Nanobody variants against a bacterial YheU family protein

Target, a YheU family protein or possibly one domain of it: MIIPWDMLEPDTLKQLIEEFVSRDGTDNGYDESMESKVEKISHQLKTGDLIVVFDPIMDSSNIISKQQAEEIYNNS

Starting binder, a nanobody (VHH): QVQLVESGGGLVQAGGSLRLSCAVSGRISITYFLGWFRQAPGKEREFVATISTGGGLKLYADSVKGRFTISRDTAKNMVFLQMNSLKIEDTALYYCAVARRVFLGYGRFEWEVDYWGQGTQVTVSS

Modelled complex:
Amino acid sequence: MIIPWDMLEPDTLKQLIEEFVSRDGTDNGYDESMESKVEKISHQLKTGDLIVVFDPIMDSSNIISKQQAEEIYNNS
Amino acid sequence: QVQLVESGGGLVQAGGSLRLSCAVSGRISITYFLGWFRQAPGKEREFVATISTGGGLKLYADSVKGRFTISRDTAKNMVFLQMNSLKIEDTALYYCAVARRVFLGYGRFEWEVDYWGQGTQVTVSS
């Protein structure tokens, strides 16, 4: 289910973003800091390009792209 | 057949703290949230805080972040709201609730409340 990012506590949101950045793990020839990556993800959440989703079975949250979310809803 | 019974409301000075409790009876699906809404005189009920039934997701209204903490005791089937740094604006009737997230399209969501408690009054004085 989709969760508004702005309802999360700031520390929880920051941890979720950091986990997402860490799982993406590639630095393909670019020297970009964790802080810079986190700020980019934060901006994409604010614009709606990235979306927070919650899985009630796993009792856990994740970040997915707007395109992935549209595929879930448009493939109804 | 879900019943919600709130307790812990009262009169408190601004800057003070209160802890609300909600005893939950009946079975609730894992897709639901438990939490708190409030209604000030002359205003509509508004979202305060919710917790997923498994406890892994806590959501807050912007006006209470950093001051209020929602928690759950699953063994006793209770939900709590720790309210710190209370402001006069927090004065309201506080309701325990069982709610779902409802997707309205265009990135919009609302809470749909299936069960309400009776409410417990919180009054914050200067």

The site joins the target's N-terminal stretch, with its hydrophobic Met1, Ile2, Ile3, Pro4, Met7 and Leu8, to a patch around Phe54, Pro56 and Asp59. The binder's CDR1 loop lies by target Met1, Phe54 and Pro56, CDR2 reaches from Asp59 and Phe54 across to Leu8, and CDR3 meets the N-terminus. The binder's framework contacts target Asp6 through Glu9. Numbering is sequential along each chain and follows no antibody scheme.

All structures and binding outcomes here are computational estimates, and none has been measured. Each variant changes binder residues in the parent sequence, meaning the best design so far, and is compared with it.

1. Leu59→Ile, in CDR2, ranks far worse. The leucine rests against target Ile3, Met7 and Leu8, whereas the variant cannot be placed reliably on the target. The two side chains are equal in size and similarly hydrophobic, so shape is the likely cause: isoleucine branches next to the backbone and may fit this surface poorly.

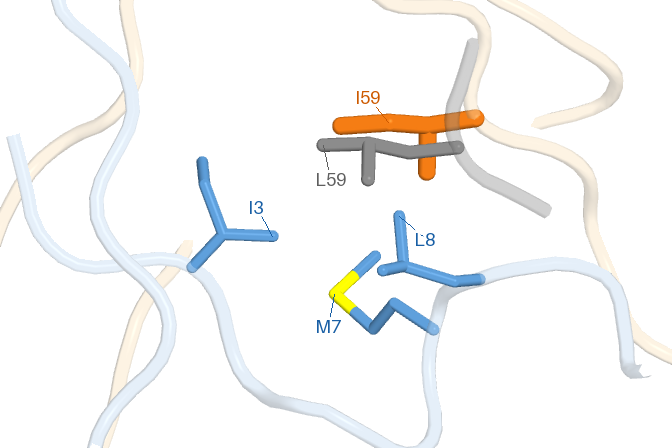
Leu59→Ile, with the old side chain in gray, the new one in orange, and target Ile3, Met7 and Leu8 in blue. Dashes in these pictures mark polar contacts in a single prediction; only those that persist from model to model count as bonds in the text.

2. Thr31→Ile, in CDR1, is predicted to be harmless but brings no gain. Threonine grazes target Met1 and Pro56, and isoleucine grazes only Met1. A more hydrophobic side chain apparently finds little to bury here, and the parent sequence stays as it is.

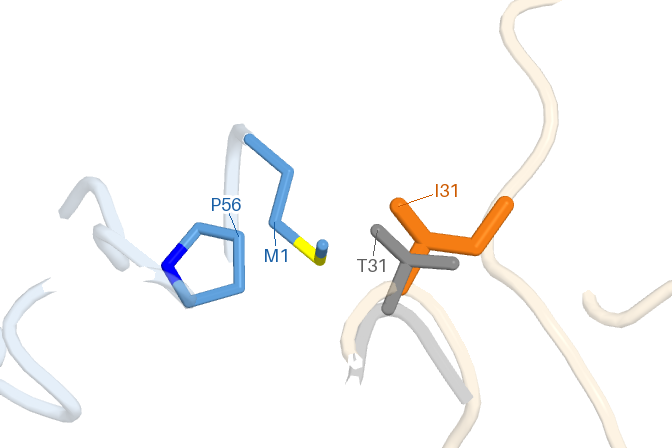
Thr31→Ile beside target Met1 and Pro56.

3. With Gly55→Ala/Gly56→Asp, both in CDR2, predicted affinity falls sharply. In the parent sequence, Gly55 brushes target Asp59 and the Gly56 backbone hydrogen-bonds to it. The variant has no dependable bound model. Glycine allows backbone angles that other residues resist, and a new carboxylate could repel Asp59, but this pair alone cannot separate those effects.

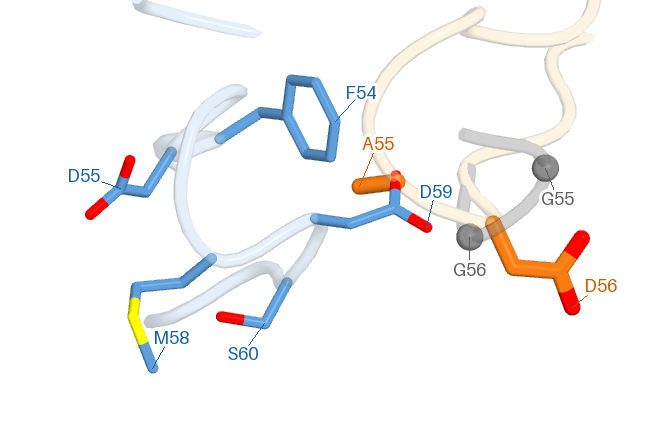
Gly55→Ala/Gly56→Asp laid onto the parent's pose, near target Phe54, Asp55 and Asp59.

4. Gly55→Ala alone is predicted to diminish binding greatly. Glycine makes only light contact with target Asp59, yet adding a methyl group leaves the binder's placement uncertain. This change is enough to produce a loss like that of variant 3, perhaps because the loop needs glycine to adopt its binding shape.

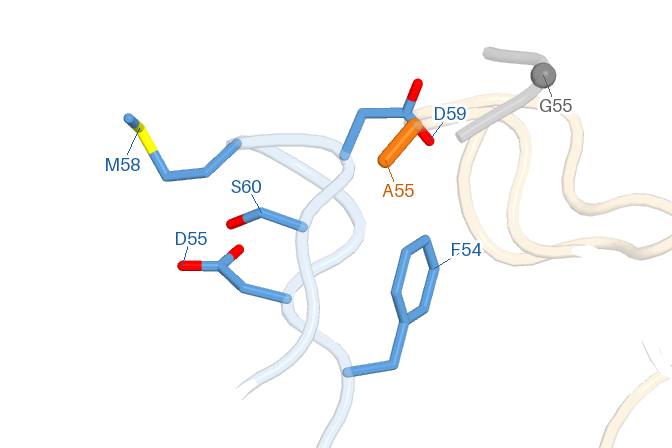
Gly55→Ala laid onto the parent's pose, near target Met58, Asp59 and Ser60.

5. Leu57→Phe, in CDR2, is predicted to be very harmful. Leucine sits against target Ile3 and Phe54, and no convincing complex emerges with phenylalanine. The ring is suitably hydrophobic, but it may be too large and rigid for the space.

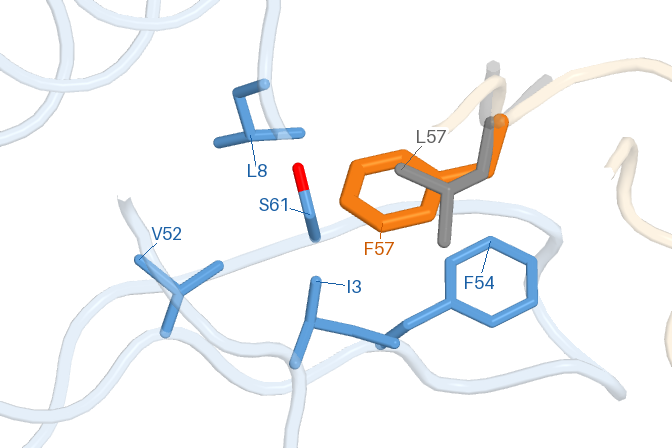
Leu57→Phe among target Ile3, Leu8, Val52, Phe54 and Ser61.

6. Ile30→Pro/Phe109→Tyr ranks better and becomes the parent sequence. In CDR1, Ile30 lies against target Pro56 and Ile57, while proline only skims Pro56, and neighboring binder Thr31 now settles onto that residue. In CDR3, position 109 contacts target Ile2 with either ring. Proline may steady its loop, and tyrosine adds a hydroxyl without sacrificing aromatic packing, but neither can be credited alone.

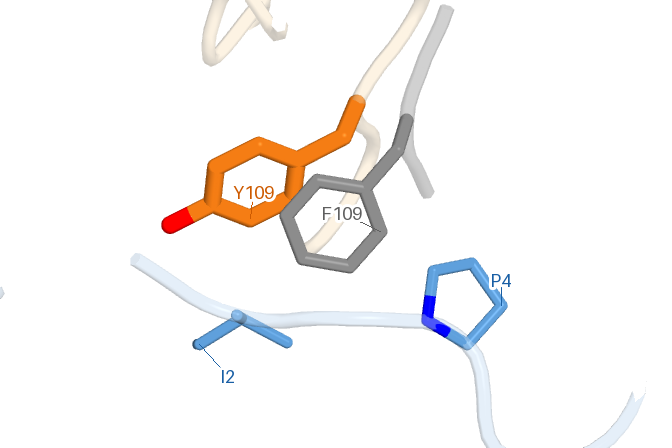
Phe109→Tyr beside target Ile2 and Pro4.

7. With Pro30→Met/Tyr109→Phe, predicted affinity falls. Methionine trades proline's light touch on target Pro56 for contact with Ile57, and phenylalanine keeps target Ile2 while adding Pro4. This extra packing does not explain the loss. Proline's rigidity, tyrosine's hydroxyl or both may matter, and both residues stay.

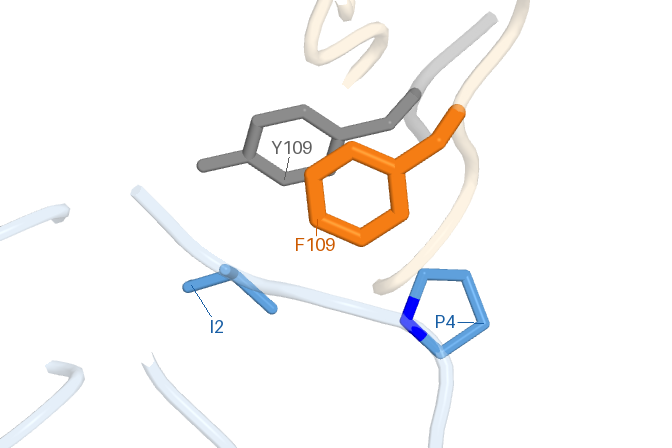
Tyr109→Phe beside target Ile2 and Pro4.

8. Ala99→Asn/Arg101→Ile, in CDR3, is predicted to boost binding greatly, and both changes are carried forward. Position 99 has no lasting contact with the target before or after. Arg101 lies against target Met1 and Pro4, whereas isoleucine only brushes Ile2, Ile3 and Pro4. The gains appear elsewhere: binder Tyr109 hydrogen-bonds to the backbone of target Ile3, binder Phe103 meets target Ile2, and binder Leu59 shifts from target Ile3 to Pro4. Removing a long, charged side chain may let CDR3 settle against this hydrophobic stretch, though Asn99 could also be reshaping the loop.

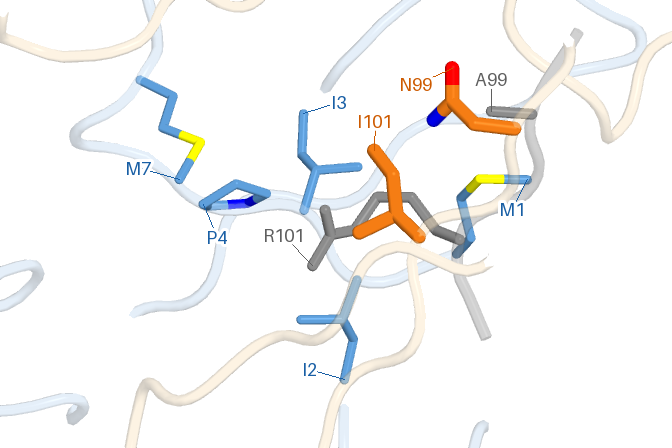
Ala99→Asn/Arg101→Ile with target Met1, Ile2, Ile3, Pro4 and Met7.

9. Thr31→Leu leaves predicted affinity about level and is not kept. Both side chains rest on target Pro56. As with isoleucine earlier, extra hydrophobic bulk at this CDR1 position finds no new partner.

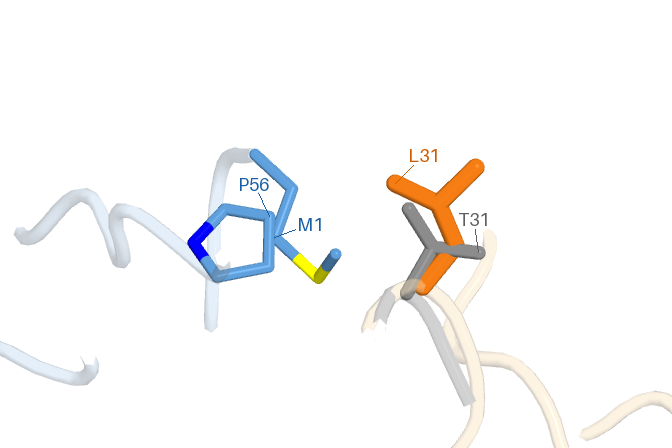
Thr31→Leu beside target Met1 and Pro56.

10. Leu57→Ala/Phe103→Tyr ranks about the same, so the parent sequence is retained. Alanine keeps leucine's contact with target Phe54 but no longer reaches Ile3, and either ring at 103 lies against target Ile2. Unless the two changes offset each other, position 57 appears to tolerate a smaller side chain much more readily than the larger phenylalanine.

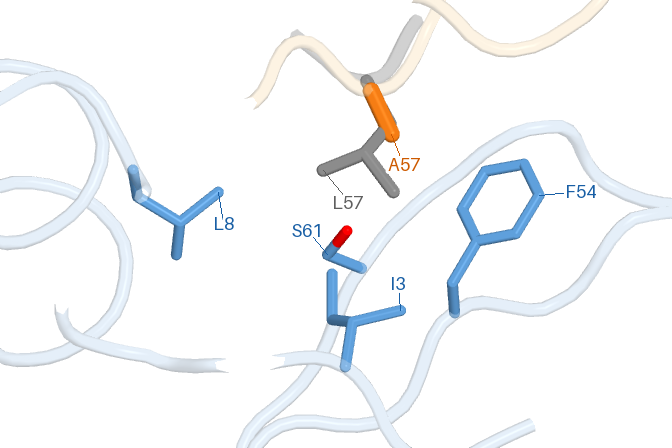
Leu57→Ala among target Ile3, Leu8, Phe54 and Ser61.

11. For Gly56→Gln/Leu57→Lys, predicted affinity falls steeply. The parent sequence has the Gly56 backbone bonded to target Asp59 and Leu57 against target Ile3 and Phe54, but the variant's model is too uncertain to show contacts. Lysine would bring a charge to a hydrophobic patch, and glutamine could strain the glycine-rich turn. Either or both may be responsible.

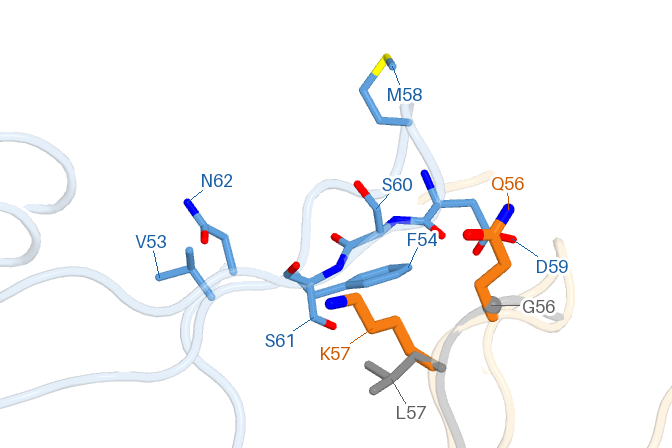
Gly56→Gln/Leu57→Lys laid onto the parent's pose, near target Phe54, Asp59 and Ser61.

12. Phe33→Ile/Ser52→Gly is predicted to be harmful. In CDR1, Phe33 spans target Met1 and Phe54, while isoleucine only just reaches Met1. In CDR2, Ser52 contacts target Phe54 and hydrogen-bonds to Asp59, and glycine does neither. Binder Thr31 also loses target Pro56, and binder Lys65 loses its bond to the target Leu8 backbone. New packing, of binder Leu59 with target Ile3 and binder Ile101 with target Met1 and Pro4, does not compensate. Uncovering Phe54 is a plausible cost of both changes.

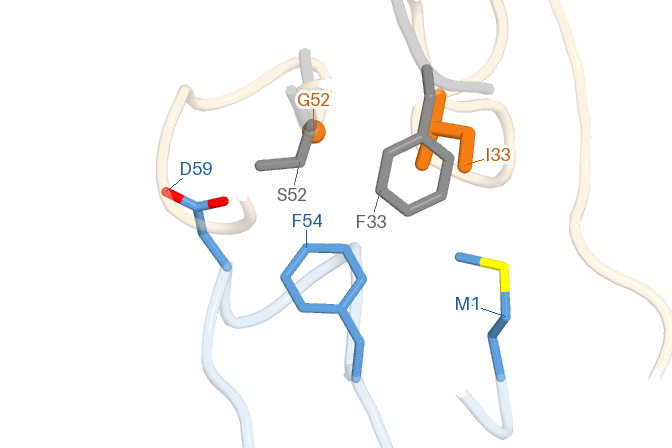
Phe33→Ile/Ser52→Gly with target Met1, Phe54 and Asp59.

13. With Glu112→Pro, in CDR3, predicted affinity rises, and this variant becomes the parent sequence. Neither residue makes sustained contact with the target. The adjacent binder Trp111 gains contact with target Pro4, while in the framework Phe47 leaves target Met7 and Lys65 loses its bond to the target Leu8 backbone. The benefit is probably indirect, with proline restricting the backbone in a way that presents the tryptophan, although removing a negative charge may also count.

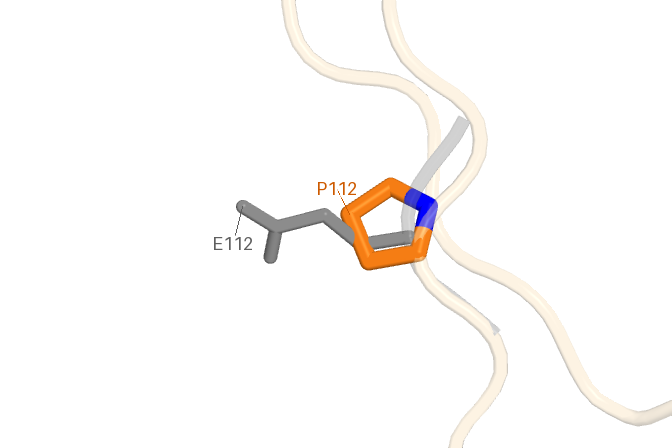
Glu112→Pro, with no target residue near enough to be drawn.

14. Leu57→Lys/Trp111→Met ranks far worse. Leu57 covers target Ile3 and Phe54, Trp111 covers target Pro4 and Met7, and replacing both leaves no trustworthy bound arrangement. Lys57 again accompanies a large loss, consistent with charge being unwelcome there. It is not tested alone, however, and losing the broad indole ring could also be costly.

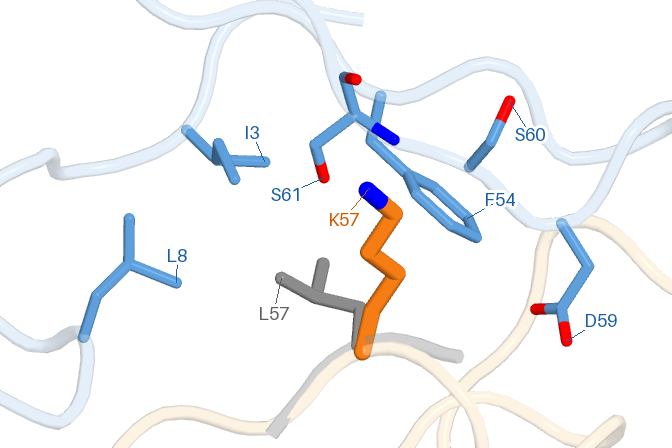
Leu57→Lys laid onto the parent's pose, near target Ile3, Leu8, Phe54 and Asp59.

15. Ser52→Tyr is predicted to diminish binding. Tyrosine keeps the contact with target Phe54, reaches Pro56 and hydrogen-bonds to that proline's backbone, and binder Phe47 regains target Met7. However, target Asp59 loses its hydrogen bonds to binder Ser52 and Gly56, and binder Thr31 comes off target Pro56. The large ring seems to displace CDR2 from Asp59, at a price the new contacts do not repay.

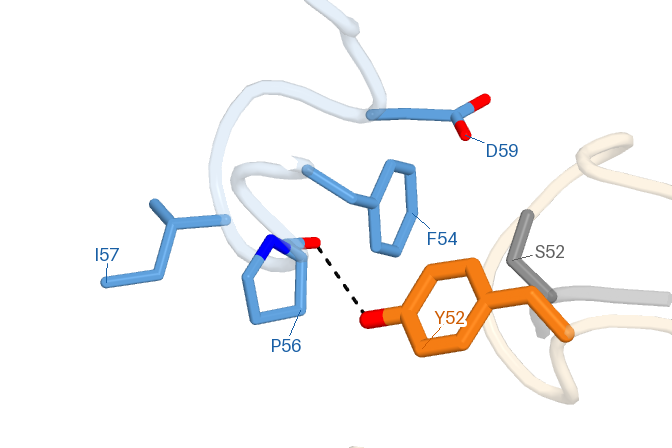
Ser52→Tyr among target Phe54, Pro56, Ile57 and Asp59.

16. Gly55→Tyr ranks worse. Both residues make only glancing contact with target Asp59, and binder Phe47 regains target Met7, so the contacts offer no explanation. Since small alanine and large tyrosine both lose ground, albeit in different parent sequences, a backbone preference for glycine is a reasonable inference.

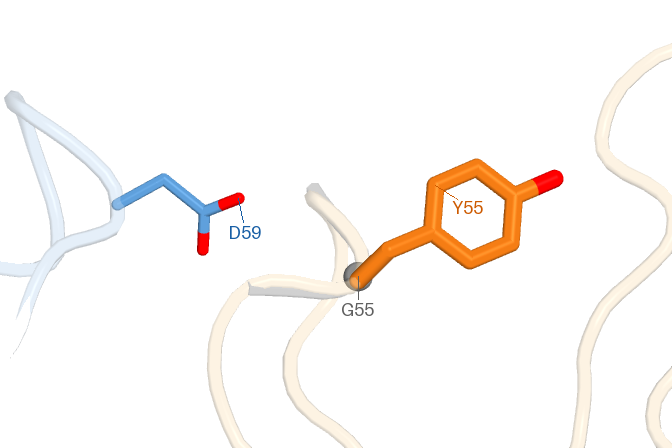
Gly55→Tyr beside target Asp59.

17. Gly56→Asp is predicted to be harmful. Glycine's backbone hydrogen bond to target Asp59 disappears, and the new aspartate presses against that residue, bringing negative charges close together. Repulsion and the lost bond probably both contribute, and the parent sequence keeps its glycine.

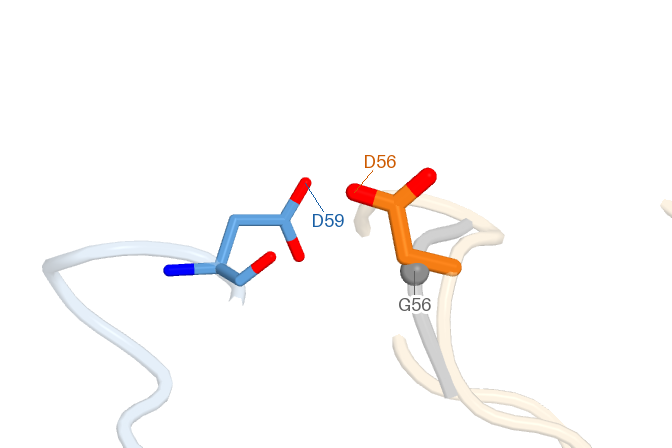
Gly56→Asp beside target Asp59.

The best design overall is variant 13, which carries Ile30→Pro/Ala99→Asn/Arg101→Ile/Phe109→Tyr/Glu112→Pro. It ranks far better than the starting nanobody, and its interface is predicted with confidence.

Final sequence: QVQLVESGGGLVQAGGSLRLSCAVSGRISPTYFLGWFRQAPGKEREFVATISTGGGLKLYADSVKGRFTISRDTAKNMVFLQMNSLKIEDTALYYCAVNRIVFLGYGRYEWPVDYWGQGTQVTVSS

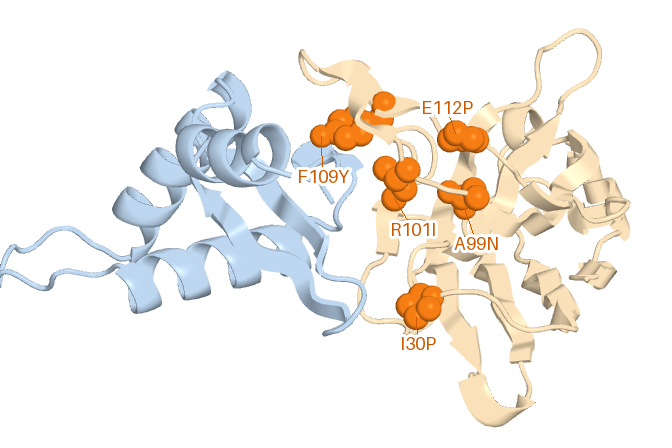
The whole final complex, with the target in pale blue, the binder in pale orange and the side chains that differ from the start as orange spheres.

Along the target's N-terminal stretch, the predictions favor hydrophobic and aromatic side chains supported by hydrogen bonds to the target backbone. Binder Phe103 covers target Ile2, binder Tyr109 lies along target Ile2 to Pro4 and bonds to the Ile3 backbone, and binder Trp111 covers target Pro4 and Met7. Binder Leu59, strongly preferred over isoleucine, meets target Pro4, Met7 and Leu8. Framework Tyr60 and Lys65 bond to the backbone of target Met7 and Asp6 respectively, though neither is varied.

Around target Phe54 and Asp59, the predictions favor a compact binder surface: an aromatic ring at 33, a small hydrogen-bonding serine at 52, glycines at 55 and 56, and a nonpolar residue no larger than leucine at 57. They also favor the set of Pro30, Asn99, Ile101 and Pro112, which may act mainly through loop shape, although only Pro112 is tested alone. Extra hydrophobic bulk at binder position 31 brings no predicted gain. The changes to avoid are large rings at 52 or 57, replacement of either glycine, negative charge beside target Asp59 and, less certainly, lysine at 57.